# Mutating a minibinder against RsfS

The target was the bacterial ribosomal silencing factor RsfS.

Target sequence: MKFPTKDLLKKIVNLLEQHKAEDIVVLDLSELSYVTDFFVICTGRSETHLEALAEELEFGLKREGIMVWGVEGRKGGRWILLDYGDIVVHIFTPEGRLFFDLERIWNQARKVEPHSL

Starting binder: MSRRERNRRRFRAYLRALARLAQAREERGFSEEFEEAIRELFFALARAVLGGGREELWERVEEALERARRVIRR

Modelled complex:
């Protein structure tokens, strides 16, 4: 059974906030692209914090029957990607956030305020 | 599988490959050549998506990925 995308988005944002992710940004790509519906982008303080955020997100969603489709970058580094199909989550260190600069590359996407979910 | 679904999977596969390459290189340090290759791949991917997924744009993504892979293997 497919979990509704907007409900999944809310759960992802809530879990990231609960575990102290910083600067959470949601980009709505559903009207601009034919490839995914949302990016969730956030910052962790360190490589260790990135690992913890990814683990807590995956664990919290698994408890509700939601399995990640794939994870990249889990073994340290400045960028962890969690692919939930219609939603792709990006967790960066501050350095990684500035280097990859997804918000500038995808500046045509509508930003969704996390609290409005 | 529809063409739209195929393009969605293609996008995610490239995005995941990019993230994997970026992680692998960090263990050995970043060279200017590697950073250029990764950034080039990132922009190619964005252009393919924003350009409606035309095949020529996906070909540019594949070329950028192959270049990045060659650079990381050095």

All structures and outcomes here were computed predictions, not laboratory measurements.

## Hydrophobic contacts and the third helix

The first trial, Val49Ile, gave poorer predicted recognition of the target than the starting design. Val49, on the binder's second helix, had rested against the target's Ser33, Val35 and Trp106. The variant could not be placed confidently on RsfS, so crowding by isoleucine's extra carbon was only a possible explanation.

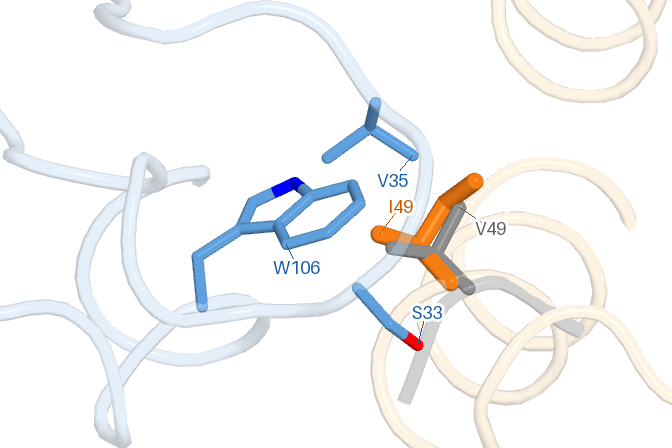
Val49Ile beside target Ser33, Val35 and Trp106, with the old side chain gray, the new one orange and target residues blue. Here and below, any dashes link polar atoms that lie close in one sampled model; some don't hold up in repeat predictions, and the text doesn't count them.

Phe11Tyr with Leu18Tyr was predicted to reduce affinity. On the first helix, Phe11 had nestled among the target's Val35, Thr36, Phe39 and Trp106, while Leu18 met target Trp79. Added hydroxyls or bulk may have suited these largely nonpolar surfaces poorly, but no reliable pose emerged to separate the mutations' effects.

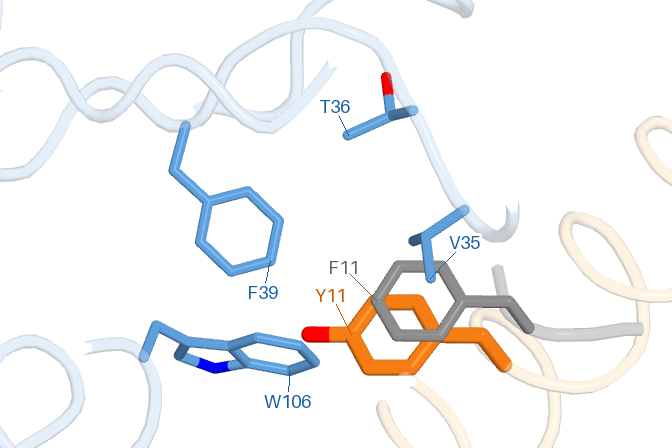
Phe11Tyr with target Val35, Thr36, Phe39 and Trp106.

With Arg73Leu, the binder ranked below the starting design in predicted binding. Arg73, on the third helix, had no consistent contact with RsfS, and the variant's placement was uncertain. The contacts did not explain this loss.

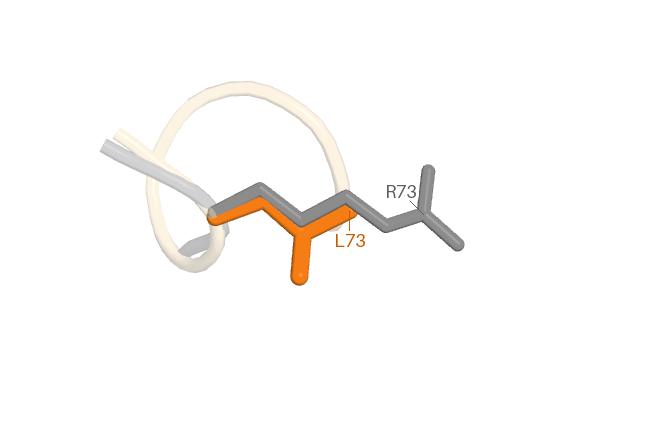
Arg73Leu overlaid on the earlier design's pose, with no target residue near enough to draw.

## The first helix around target Glu72 and Trp79

Leu18Tyr alone was expected to make binding weaker. Leucine had lain against the ring of target Trp79, and the tyrosine variant had no dependable pose. The site probably suited a compact aliphatic group better than a rigid phenol.

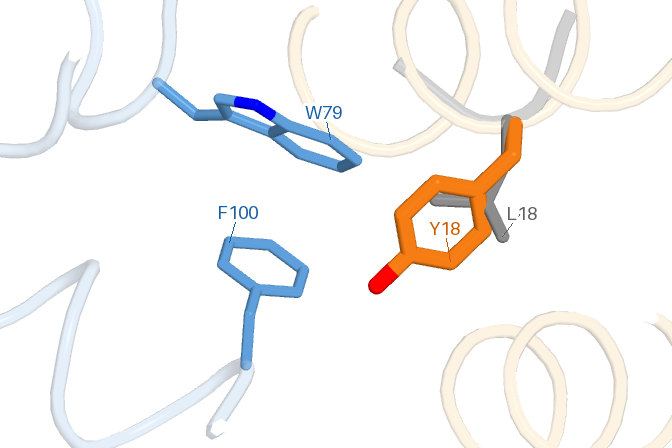
Leu18Tyr with target Trp79 and Phe100.

For Arg20Glu, computed binding was lower. Arg20 had formed a salt bridge with target Glu72, so the mutation plausibly turned attraction into repulsion, although the new complex was too uncertain to show it.

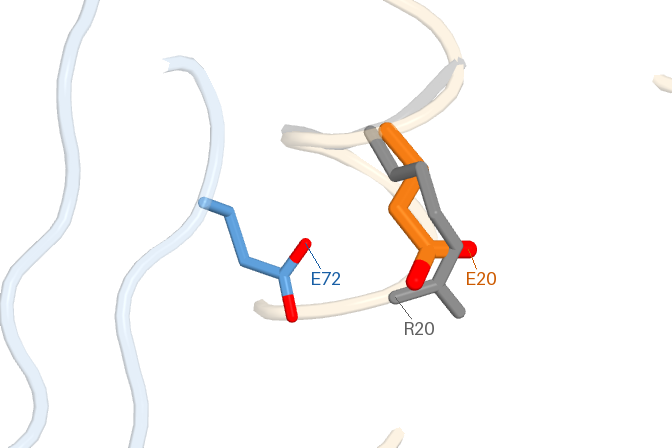
Arg20Glu with target Glu72.

For Phe11Val with Gln23Arg, predicted affinity declined. Valine removed the ring that had met the target's Phe39 patch, and arginine replaced a glutamine that hydrogen-bonded to the backbone of target Lys75 and Gly76. Either could have mattered, and the variant's pose was unresolved.

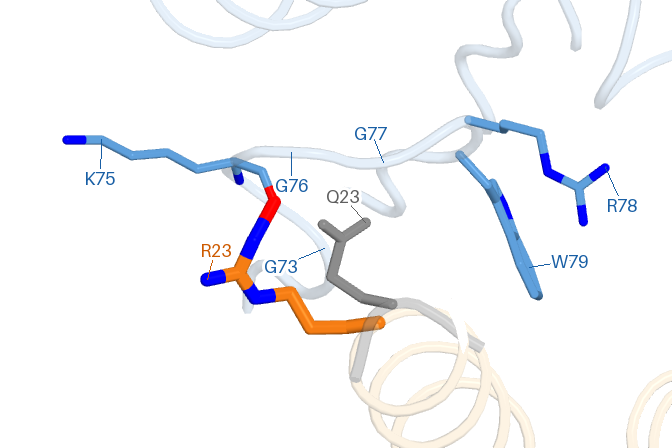
Gln23Arg with target Gly73, Lys75, Gly76, Gly77, Arg78 and Trp79.

## The second helix at target Phe99

In the Glu35Ile variant, predicted recognition was about equal to that of the starting design, which was retained. Isoleucine leaned on target Phe99 as glutamate had, suggesting that this contact needed no charge. Elsewhere, binder Gln23 lost its hydrogen bond to the backbone of target Gly76.

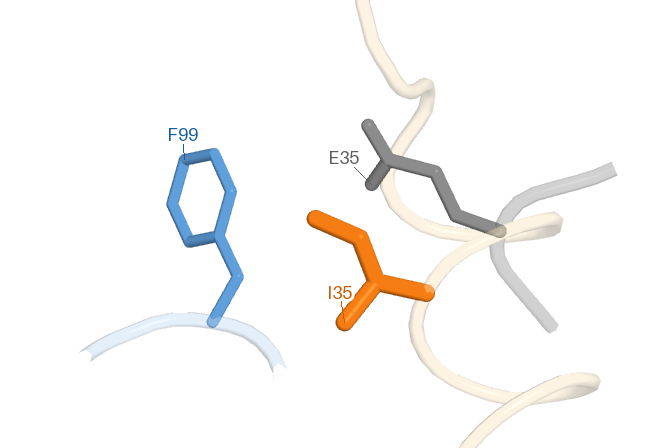
Glu35Ile with target Phe99.

Glu35Gln was computed to be affinity-reducing. Glutamine closely resembled the original side chain in shape, yet no trustworthy pose showed whether it still met target Phe99. Since isoleucine had been tolerated, charge loss alone was an unlikely cause.

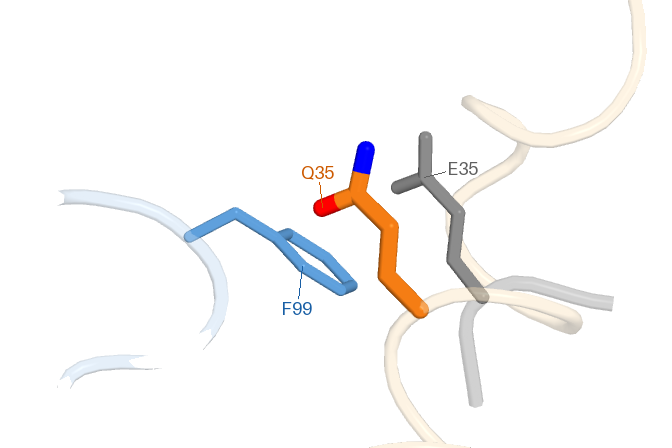
Glu35Gln with target Phe99.

## The first helix along the target's strands

With Asn7Asp and Ala19Val, the binder ranked above the starting design in predicted binding, and both were carried forward. Asn7 had only grazed target Val35, whereas Asp7 lay against target Tyr34 and hydrogen-bonded to it. Val19 kept alanine's target partners, Glu72, Trp79 and Leu81, perhaps filling the space between them better.

Binder Arg4 also gained a hydrogen bond to the backbone of target Tyr34, while binder Leu15 and Phe30 lost contact with target His90 and Arg78, respectively. Neither mutation was tested alone, so the credit belonged to the pair.

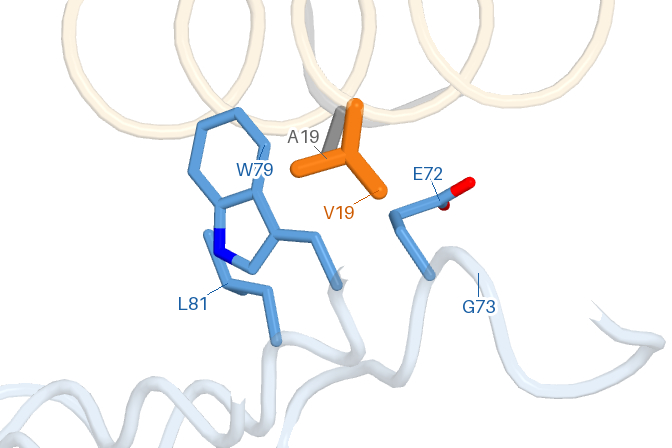
Ala19Val with target Glu72, Gly73, Trp79 and Leu81.

Val19His was expected to make binding far weaker than in the best design so far. Alanine and valine had both fitted against target Trp79 and Leu81, but histidine gave no convincing pose. Its ring was probably too large or too polar for that space.

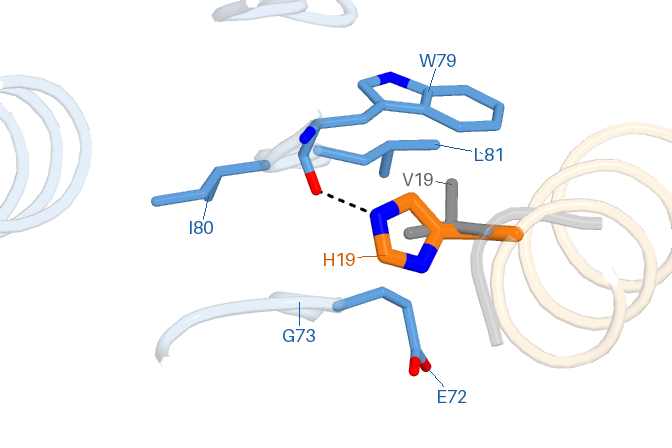
Val19His with target Glu72, Gly73, Trp79, Ile80 and Leu81.

For Leu15Glu with Arg20Tyr, modelled binding was much lower. The pair put a charge where Leu15 had met target Leu81 and removed the arginine that paired with target Glu72. Both changes looked chemically costly, but their shares were unknown and the complex was poorly defined.

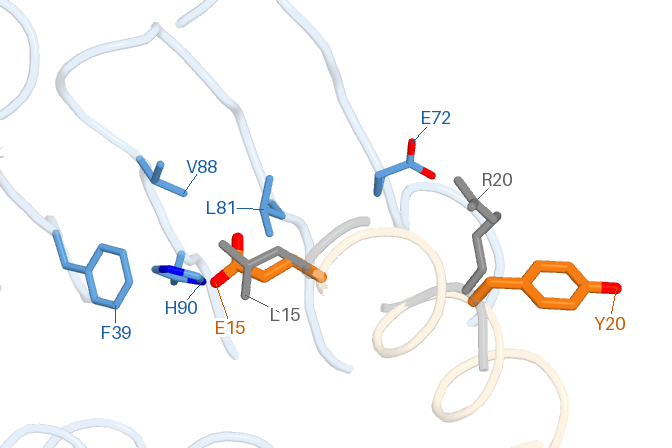
Leu15Glu and Arg20Tyr with target Phe39, Glu72, Leu81, Val88 and His90.

## Contacts at target Phe99 and Asp83

For Glu35Asn, predicted affinity declined. The shorter polar side chain may have offered target Phe99 less surface than glutamate did, though there was no reliable pose to check.

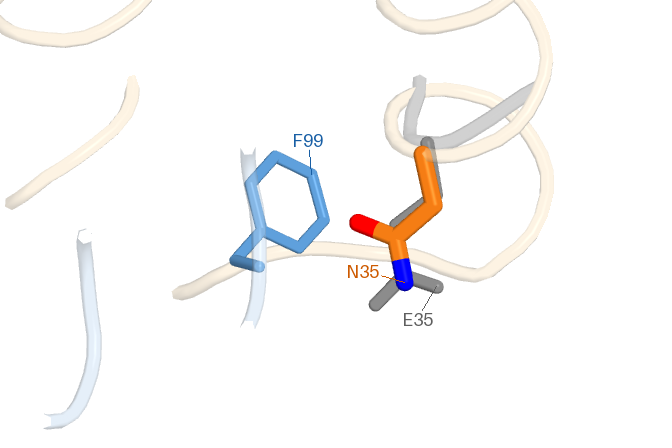
Glu35Asn with target Phe99.

In the Arg16Asn variant, predicted recognition was far poorer. In the best design so far, this first-helix arginine lay along target Glu72 and formed a salt bridge with target Asp83. The variant could not be positioned with confidence, and asparagine was perhaps too short to replace those contacts.

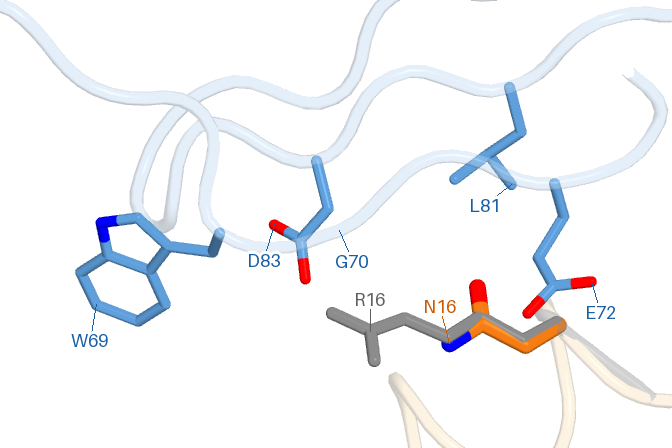
Arg16Asn with target Trp69, Gly70, Glu72, Leu81 and Asp83.

Glu35Trp was predicted to reduce affinity sharply. Aromatic rings can stack, but no credible pose placed the tryptophan on glutamate's former partner, target Phe99. Given the tolerance for isoleucine, bulk seemed a likelier problem than hydrophobicity.

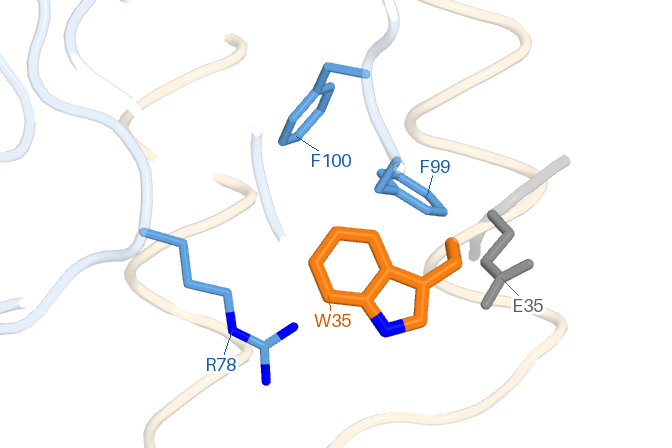
Glu35Trp with target Arg78, Phe99 and Phe100.

With Arg16Tyr, the binder ranked far above the best design so far in predicted binding, and the mutation was kept. Tyrosine retained the contact with target Glu72, replaced the salt bridge to Asp83 with a hydrogen bond, and also covered target Gly70 and Leu81. A broad ring with a polar tip apparently suited this mixed surface better than either arginine or asparagine.

Binder Leu15 regained target Trp79 and His90. Binder Arg8 took over from Arg4 in hydrogen-bonding to the backbone of target Tyr34, giving up its bond to the target's Val35 backbone and its salt bridge with Asp86.

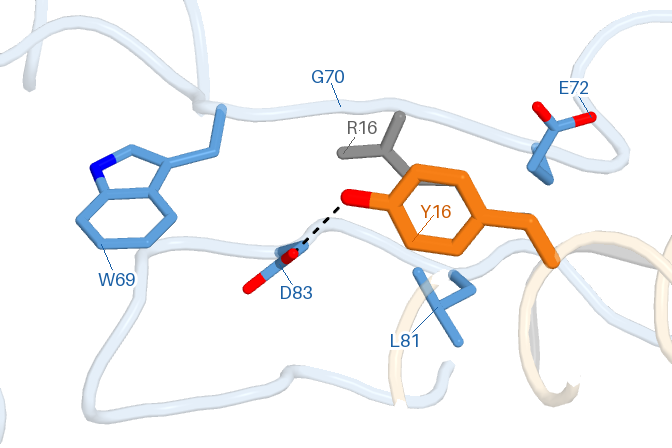
Arg16Tyr with target Trp69, Gly70, Glu72, Leu81 and Asp83.

## The target's helical patch and flanking loops

Phe42Met was expected to make binding stronger, and it too was carried forward. On the second helix, Phe42 had touched target Trp79, Phe100, Leu102 and Ile105, whereas methionine kept only Phe100 and Ile105. Binder Gln23 gained a hydrogen bond to the backbone of target Gly73, while binder Leu15 and Phe30 lost target Trp79 and Arg78, respectively. Flexible methionine may have let the helices settle better, but the contacts did not clearly explain the gain.

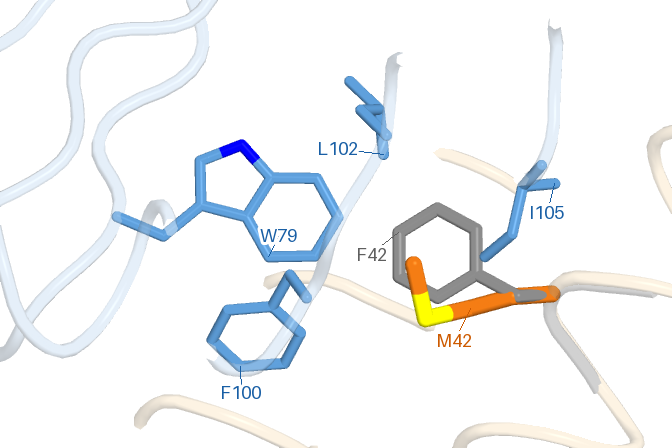
Phe42Met with target Trp79, Phe100, Leu102 and Ile105.

For Arg8Ser, computed binding was roughly steady, and the mutation was not kept. Serine, early in the first helix, still touched target Val35 but lacked arginine's hydrogen bond to the Tyr34 backbone. The bond from binder Val49's backbone to target Ser33 also disappeared, suggesting that neither was essential.

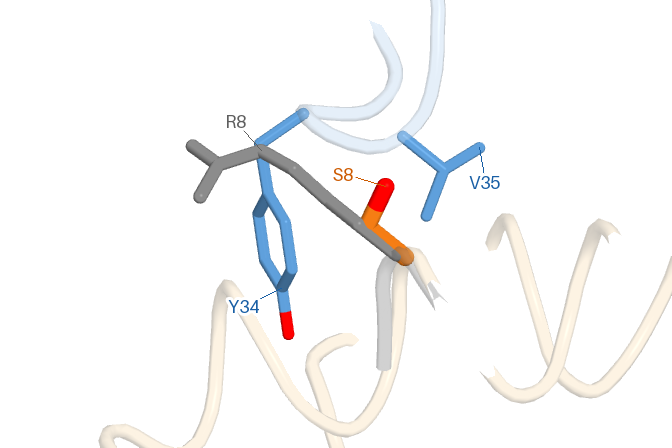
Arg8Ser with target Tyr34 and Val35.

For Gln23Arg with Met42Tyr, predicted affinity declined. Gln23 had hydrogen-bonded to the target backbone at Gly73, Lys75 and Gly76, while arginine bonded at Arg74 and Lys75. Tyr42 kept target Ile105 but traded Phe100 for Leu102. Binder Phe30 also lost target Phe100, and binder Arg12 lost its bond to the backbone of target Val35. Either the altered loop bonding or the reduced cover on Phe100 could have been responsible.

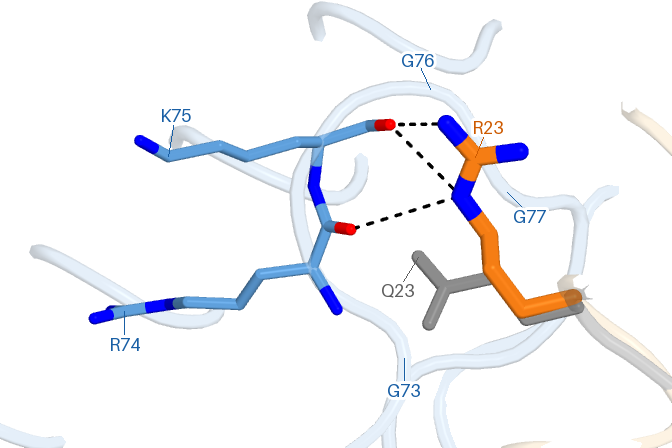
Gln23Arg with target Gly73, Arg74, Lys75, Gly76 and Gly77.

In the Gly53His variant, predicted recognition about equalled that of the best design so far, which stayed unchanged. This loop glycine had only brushed target Tyr34, whereas histidine rested on it and hydrogen-bonded to target Ser33. Among other shifts, binder Phe11 traded target Val88 for Trp106, binder Glu26 gained a bond to the backbone of target Arg78, and binder Gln23 lost its bond to target Gly73. The gains and losses may have cancelled.

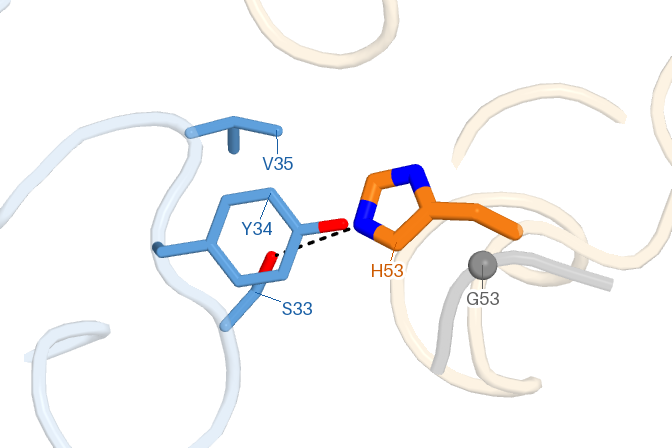
Gly53His with target Ser33, Tyr34 and Val35.

## The whole interface

The best design overall carried Asn7Asp, Arg16Tyr, Ala19Val and Phe42Met. Its interface was confidently modelled, and its predicted binding was far better than the starting design's.

Final sequence: MSRRERDRRRFRAYLYALVRLAQAREERGFSEEFEEAIRELMFALARAVLGGGREELWERVEEALERARRVIRR

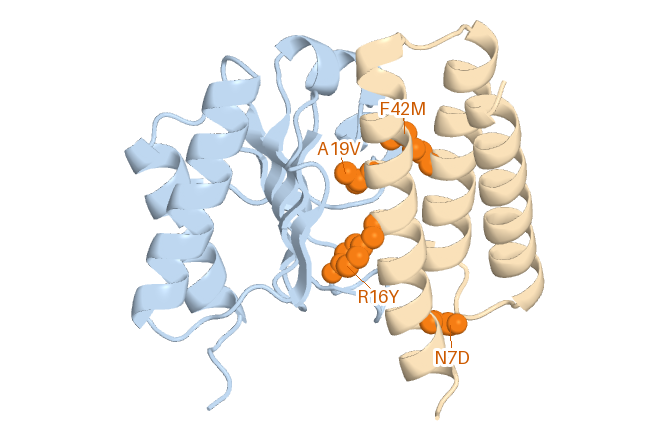
The final complex, with the target pale blue, the binder pale orange and the mutated side chains as orange spheres.

The predictions favored a first helix that laid nonpolar side chains across the target's strands: Phe11 at target Phe39, Leu15 at Leu81, Leu18 at Trp79, and a small residue such as valine at binder position 19. The clearest single gain was tyrosine at position 16, which combined packing with a hydrogen bond to target Asp83. Polar contacts bordered this core, with binder Asp7 at target Tyr34, Gln23 on the backbone of the target's glycine-rich loop, and binder Arg12, Arg20 and Glu26 pairing with target Asp83, Glu72 and Arg78, respectively.

On the second helix, the predictions favored methionine at position 42 against target Phe100 and Ile105, valine at 49 against target Val35 and Trp106, and glutamate or isoleucine at 35 against target Phe99. Binder positions 8 and 53 tolerated a change without benefit.

The predictions argued against tyrosine at binder position 18, histidine at 19, isoleucine at 49, asparagine at 16, a negative charge at 20, an amide or tryptophan at 35 and, for unclear reasons, leucine at 73. Phe11Tyr, Phe11Val, Leu15Glu, Arg20Tyr, Gln23Arg and Met42Tyr were tested only in pairs that lost ground, so the case against each was less certain.